Q: The target is a DNA-binding response regulator: MALRILAVDDEADVLHLLETKLGKAGYEVSTARNGEEGVEKALAERPDIMVVDVMMPKKDGYEVVAEVKGMLGDDAPVIILLTAKGQEQDVIRGLSGGADDYIVKPFSPRELLERIRVALIRRGRISLPRDNAEACGGPDGE

The starting nanobody, numbered sequentially along its chain, is: QVQLVESGGGLVQAEGSLRLSCLVSGDISRNYLLGWYRQAPGKQREFVARITSKDLTNYADSVRGRFTISKDNSKKTLYLQMGSLQPEDTAVYYCRLTQRDPYWGQGTQVTVSS

The predicted pose of the binder on its target:
Amino acid sequence: MALRILAVDDEADVLHLLETKLGKAGYEVSTARNGEEGVEKALAERPDIMVVDVMMPKKDGYEVVAEVKGMLGDDAPVIILLTAKGQEQDVIRGLSGGADDYIVKPFSPRELLERIRVALIRRGRISLPRDNAEACGGPDGE
Amino acid sequence: QVQLVESGGGLVQAEGSLRLSCLVSGDISRNYLLGWYRQAPGKQREFVARITSKDLTNYADSVRGRFTISKDNSKKTLYLQMGSLQPEDTAVYYCRLTQRDPYWGQGTQVTVSS
């Protein structure tokens, strides 16, 4: 079964891009357009990975991480936060809330895929891969 | 198709108890989230309690310790046991199912008199 990613971002164009790039890498991708939808889908669908934008209206990415980890504990998905340049000082808040890693925008799909893979290995969710190294090493940005 | 039908609401004296039920019919995924929300007059709908398909629960701070969410899979029924009710608990209570798409019930009125 393909690993499942839930992408949470209030920008539809970003979700479409993530859906395309992560889908091409072999993940099943679902999306959420805001933090409240993100929490509900994480709890309902139980994805393997979440990629969560920090800057969202009403419920931000830090609140999403805290709620999902608070509910699911060690069974929570791998969570990667997408943070803006200039917001790196808030990374401690995200990691203290239980996020597995963060990535600063702008980022390449290759960088995101590698951070997902490393976080999955660290959590014991996959072993070191022998195949798919070419997908992770694909051309950056196009 | 999924349908949600709430029942069990009514008028109750302060400090009293009620149990709400929500009958769930239709195709339900292996993974899902069931919950209760409420809406007092003139206020936005707010979260009350939720339970996952694997019985993990979560409560709003305002009801923690007073309300208990549970479900009976064989009867396809979600419950909300409400204790130590106060006038501020007066609202229409809605059942919600989230799987791929969200579904709402029609609501059941709870009125707590002082």
């Amino acid at each position: 079964m393909a690993l499942r990613i839930l992408a949470v971002d209030d920008e539809a164009d970003v979700l479409h891009l993530l859906e395309t790039k992560l889908g091409k890498a072999g993940y099943e991708v679902s999306t959420a357009r805001n933090g409240e939808e993100g929490v509900e889908k994480a709890l309902a669908e139980r994805p393997d990975i979440m990629v969560v934008d920090v800057m969202m209206p009403k419920k931000d990415g830090y609140e999403v991480v805290a709620e999902v980890k608070g509910m699911l504990g060690d069974d929570a998905p791998v969570i990667i936060l997408l943070t803006a340049k200039g917001q790196e000082q808030d990374v401690i808040r995200g990691l203290s809330g239980g996020a597995d890693d963060y990535i600063v925008k702008p980022f390449s799909p290759r960088e995101l895929l590698e951070r997902i893979r490393v976080a999955l290995i660290r959590r014991g969710r996959i072993s070191l891969p022998r195949d798919n190294a070419e997908a992770c090493g694909g051309p950056d940005g196009e | 198709q999924v349908q949600l039908v709430e029942s069990g609401g009514g008028l109750v004296q302060a400090e009293g108890s009620l149990r709400l039920s929500c009958l769930v019919s239709g195709d339900i995924s292996r993974n899902y989230l069931l919950g209760w929300y409420r809406q007092a007059p003139g206020k936005q709908r707010e979260f009350v309690a939720r339970i996952t398909s694997k019985d993990l629960t979560n409560y709003a701070d305002s009801v923690r310790g007073r309300f208990t969410i549970s479900k009976d899979n064989s009867k396809k029924t979600l419950y909300l046991q409400m204790g130590s009710l106060q006038p501020e608990d007066t609202a229409v209570y809605y059942c919600r199912l989230t799987q791929r798409d969200p579904y709402w019930g029609q609501g059941t009125q709870v009125t707590v008199s002082s």

A: All structures and binding effects here are computed predictions, not measurements.

Q: How does the first trial fare, with Y32V in CDR1 and N58S in CDR2?

A: It ranks worse than the start, which remains the incumbent. Originally, Tyr32 grazes target Leu43 and Ala44, while Asn58 rests against target Met71. The variant cannot be placed reliably, and neither swap can be singled out.

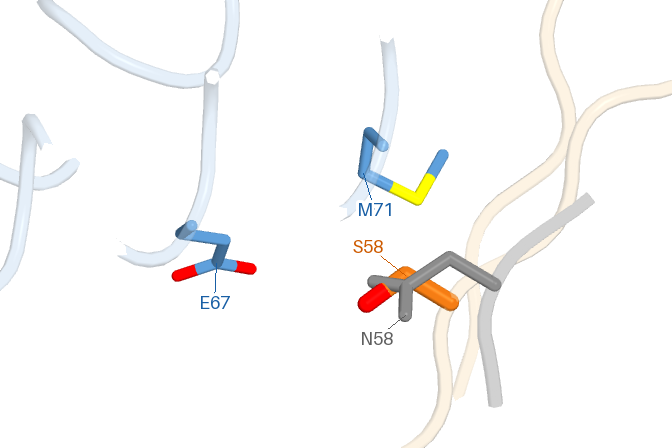
N58S is shown near target Glu67 and Met71, with the old side chain gray, the new one orange and target residues blue. In every panel, a dashed line is a polar contact in that particular model; the text counts only contacts that most of the models share.

Q: What about R50K in CDR2?

A: This swap is expected to hurt and is dropped. Arg50 lightly contacts target Val39, Leu43, Glu67 and Met71; with lysine, the binding geometry is uncertain. Both are positive, so arginine's reach or broader hydrogen-bonding group may matter.

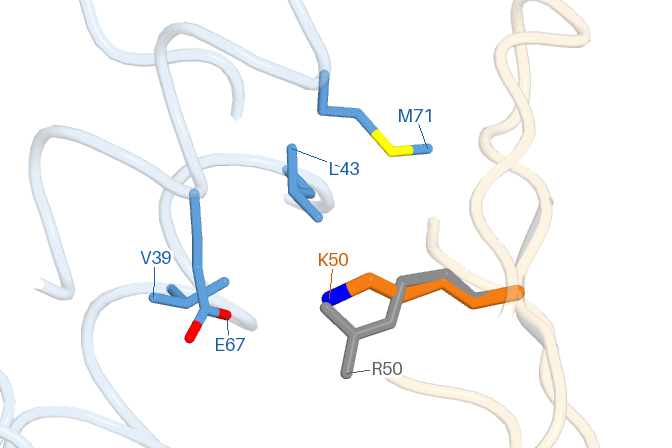
R50K is overlaid on the earlier pose beside target Val39, Leu43, Glu67 and Met71.

Q: And Y32S alone?

A: The modelled interaction gets weaker, so tyrosine stays. Serine removes the aromatic ring and leaves no dependable pose, though Tyr32's faint target contacts hardly explain why.

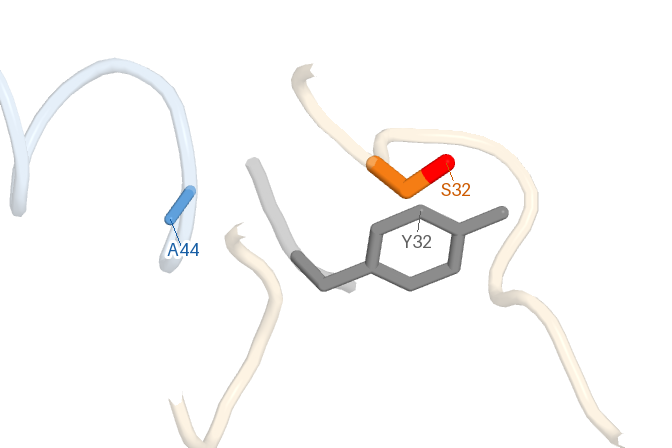
Y32S appears beside target Ala44.

Q: What happens with L33N in CDR1 and L56V in CDR2?

A: The pair is computed to be unfavorable and is discarded. Leu33 lies against target Glu40, Leu43 and Ala44, and Leu56 against target Met71 and Leu72. Polar asparagine may suit the first patch poorly, but the variant's placement is unclear and the swaps' effects are inseparable.

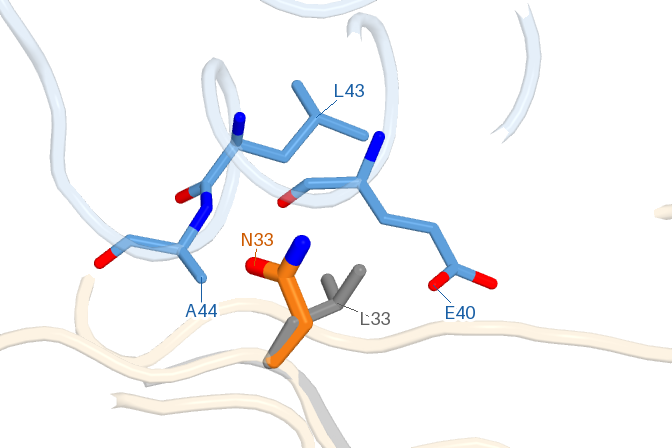
L33N is superimposed on the earlier pose with target Glu40, Leu43 and Ala44.

Q: How does L56N do?

A: It ranks better and becomes the incumbent. Asn56 keeps leucine's contact with target Met71 but gives up Leu72, while binder Thr98 gains packing against target Glu40. Position 56 apparently does not need a hydrophobic side chain.

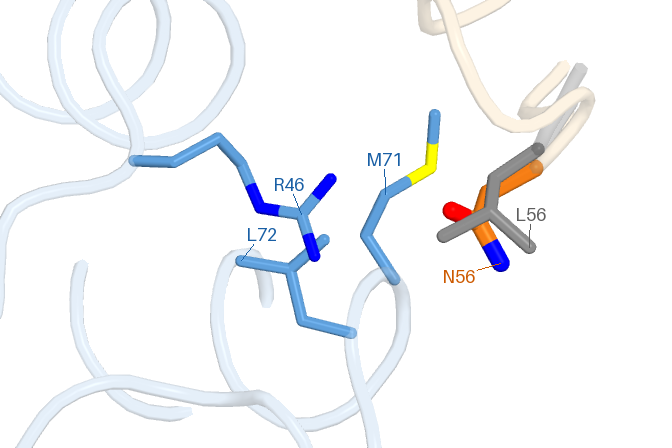
L56N is shown with target Arg46, Met71 and Leu72.

Q: What comes of T57Y in CDR2 with T98Y in CDR3?

A: The modelled interaction gets much stronger, and both swaps carry forward. Thr98 hydrogen-bonds to target Glu40 and packs against it and Ala44; in a shifted pose, Tyr98 covers target Leu43 and Ala44. Position 57 only brushes target Met71, before and after.

Elsewhere, binder Asn31 trades packing against target Arg46 for a backbone hydrogen bond, and binder Leu33 moves from target Glu40 to Met71. Binder Tyr37 gains packing against target Glu40, while binder Tyr32 loses a backbone hydrogen bond with target Ala44. A ring over a nonpolar helix surface is a plausible benefit, but this trial isolates neither swap.

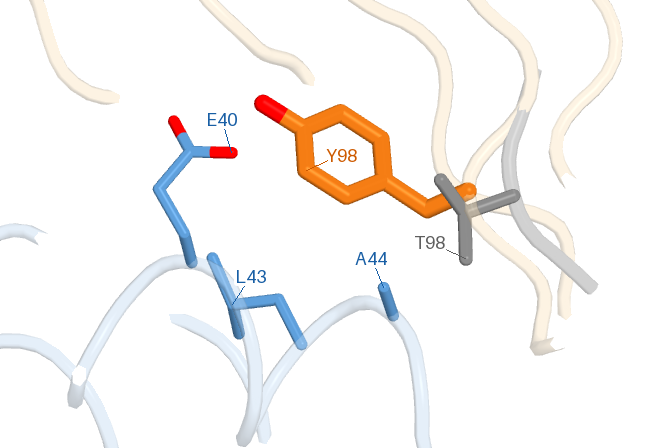
T98Y appears with target Glu40, Leu43 and Ala44, the old binder laid onto the new pose.

Q: What about N58Y with Y98F?

A: This ranks far worse, and the incumbent stands. Asn58 meets target Met71 and Tyr98 meets target Leu43 and Ala44, but their replacements cannot be located with confidence. Added bulk at 58 or the missing hydroxyl at 98 could be responsible.

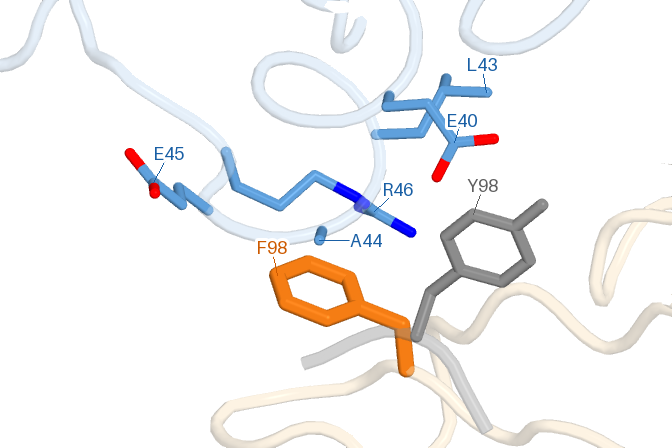
Y98F is overlaid on the earlier pose near target Glu40, Leu43, Ala44, Glu45 and Arg46.

Q: And I51L in CDR2 with Y98S?

A: They are predicted to be very damaging, and neither is kept. No trustworthy pose emerges. Ile51 only skims target Met71, so losing Tyr98's cover of target Leu43 and Ala44 seems the likelier cause, though unproven.

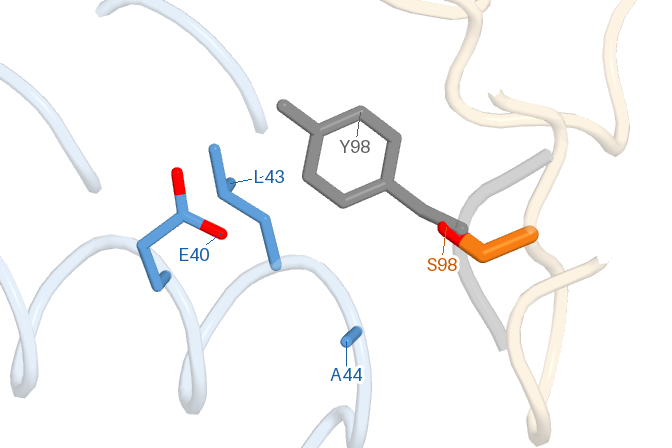
Y98S is laid onto the earlier pose beside target Glu40, Leu43 and Ala44.

Q: How do L33Y and the CDR2 swap T52V fare?

A: The modelled interaction gets much weaker, so both are dropped. Leu33 nestles against target Leu43 and Met71, and binder Thr52 also meets that methionine. The new arrangement is uncertain; tyrosine may crowd the patch, or threonine's hydroxyl may be missed.

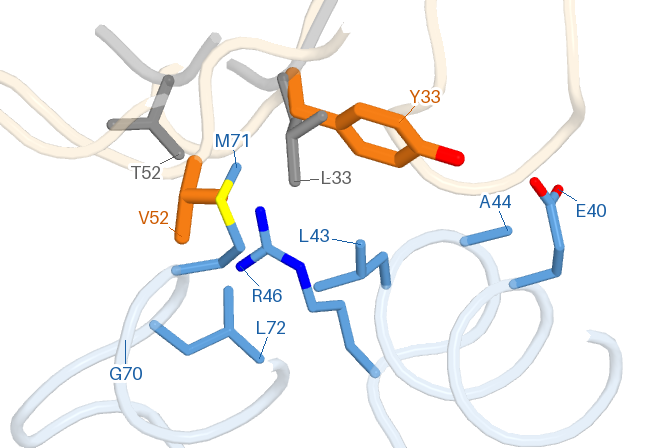
L33Y and T52V are overlaid on the earlier pose with target Glu40, Leu43, Ala44, Arg46, Gly70, Met71 and Leu72.

Q: What does K54N in CDR2 do alongside Y98E?

A: The combination is expected to hurt badly and is set aside. It removes Lys54's salt bridge to target Asp75 and Tyr98's ring, leaving no reliable pose. Glutamate might also be repelled by target Glu40.

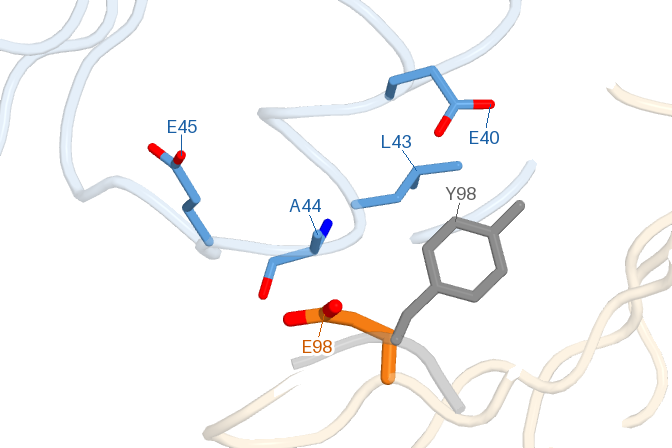
Y98E is superimposed on the earlier pose near target Glu40, Leu43, Ala44 and Glu45.

Q: And K54R with Y98R?

A: The design ranks worse, leaving the incumbent in place. Arg54 loses lysine's bridge to target Asp75 and lies against the like-charged target Arg46. Arg98 bridges to target Glu40 and still meets Ala44, but leaves Leu43 and sits against the target's positive Lys41. Among other shifts, binder Asn31 loses its hydrogen bond and binder Leu33 leaves target Met71. Repulsion and lost contacts may outweigh the new bridge.

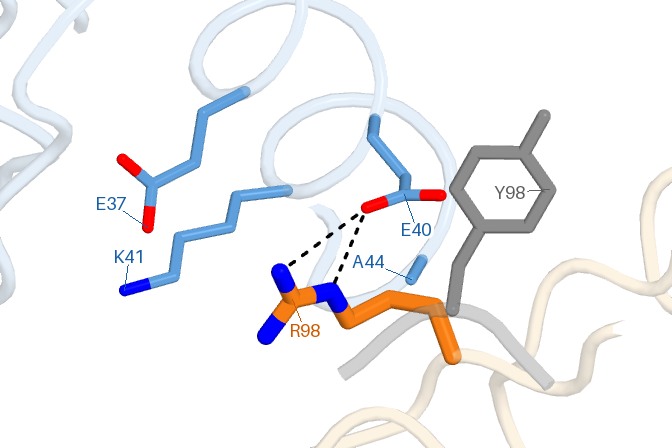
Y98R appears with target Glu37, Glu40, Lys41 and Ala44, the old binder laid onto the new pose.

Q: What about L33I with D55G in CDR2?

A: These are predicted to be advantageous, giving a new incumbent. Ile33 keeps leucine's contact with target Leu43 but not Met71, and position 55 has no lasting target contact either way. Binder Phe47 gains packing against target Glu36, and binder Tyr98 against target Glu40, which loses a salt bridge to binder Arg50. The contacts do not clearly explain the gain.

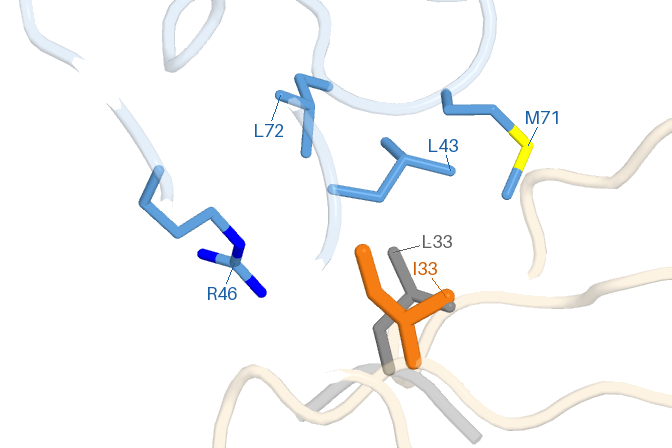
L33I is shown with target Leu43, Arg46, Met71 and Leu72.

Q: How do the CDR3 swaps R96A and R100K turn out?

A: They are computed to be highly unfavorable and are not adopted. Arg96 forms a salt bridge with target Glu40. Arg100, though near the target's positive Arg4, bridges to its Glu28, rests on Glu45 and shares a backbone hydrogen bond with Ala44. The variant's placement is unresolved; alanine cannot form a salt bridge, and lysine may imperfectly replace arginine.

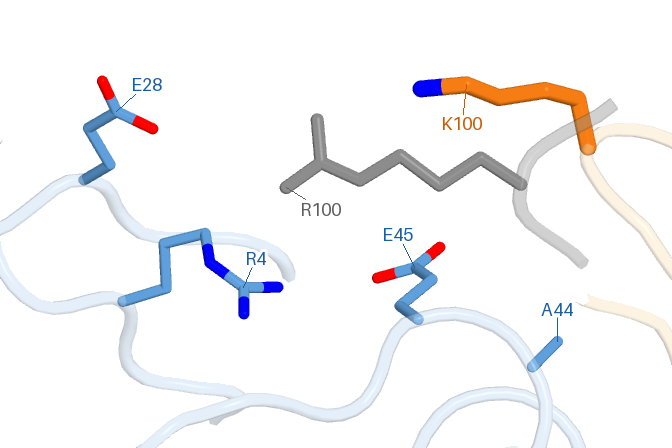
R100K appears with target Arg4, Glu28, Ala44 and Glu45.

Q: And N31D in CDR1 with R96L?

A: This trial ranks far worse, so the incumbent stays. Asn31 only grazes target Arg46, whereas Arg96 pairs with target Glu40. No convincing pose remains. Both replacements of Arg96 remove its charge, suggesting the bridge matters, although neither comes alone.

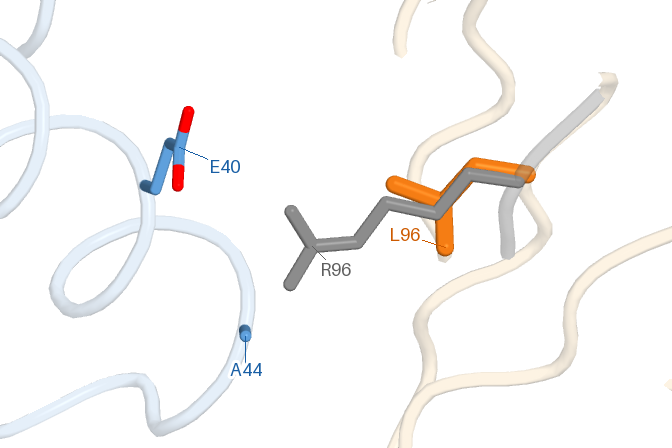
R96L is overlaid on the earlier pose beside target Glu40 and Ala44.

Q: What happens with Y57W and N58S?

A: They are predicted to be tolerated, ranking about level, and the incumbent is retained. Trp57, like tyrosine, just brushes target Met71. Ser58 keeps asparagine's hydrogen bond to target Glu67 and packs there instead of against Met71. That preserved bond may explain the tie.

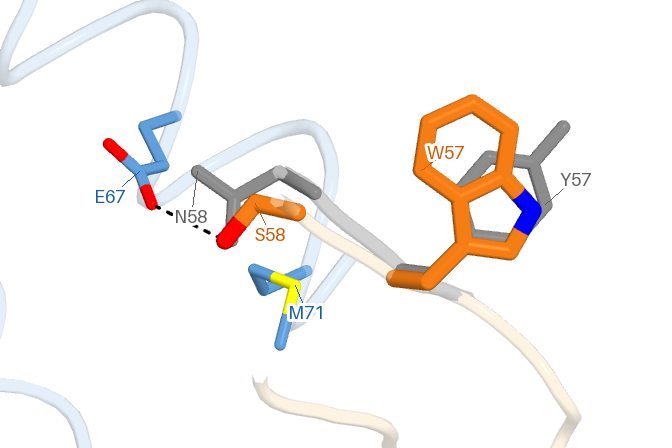
N58S and Y57W are shown with target Glu67 and Met71.

Q: Which design is best overall?

A: The one carrying L33I, D55G, L56N, T57Y and T98Y ranks far better than the start and has a confidently predicted interface: QVQLVESGGGLVQAEGSLRLSCLVSGDISRNYILGWYRQAPGKQREFVARITSKGNYNYADSVRGRFTISKDNSKKTLYLQMGSLQPEDTAVYYCRLYQRDPYWGQGTQVTVSS

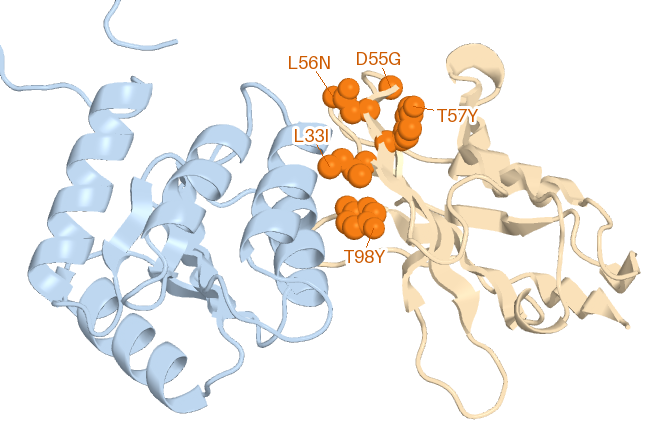
The final complex shows the target pale blue and the binder pale orange, with side chains that differ from the start as orange spheres.

Q: What does this target want from a binder?

A: The predictions favor covering the target's helical Leu43, Ala44 and Met71, using an aliphatic residue at binder position 33, tyrosine at 98, and compact polar residues at 52, 56 and 58. Binder Asn56 hydrogen-bonds to the backbone of target Met71, and binder Asn58 to target Glu67.

Around that patch, they favor positive side chains facing the target's acids: binder Arg50 with Glu36 and Glu67, Lys54 with Asp75, Arg96 with Glu40, and Arg100 with Glu28. The binder's framework adds Tyr37 against target Glu40 and Phe47 against target Glu36.

They argue against lysine at 50 and serine at 32. Less certainly, since the evidence comes from paired swaps, they disfavor replacing Tyr98 or Arg96, putting asparagine or tyrosine at 33, adding bulk at 58, and placing positive charge beside target Lys41 or Arg46.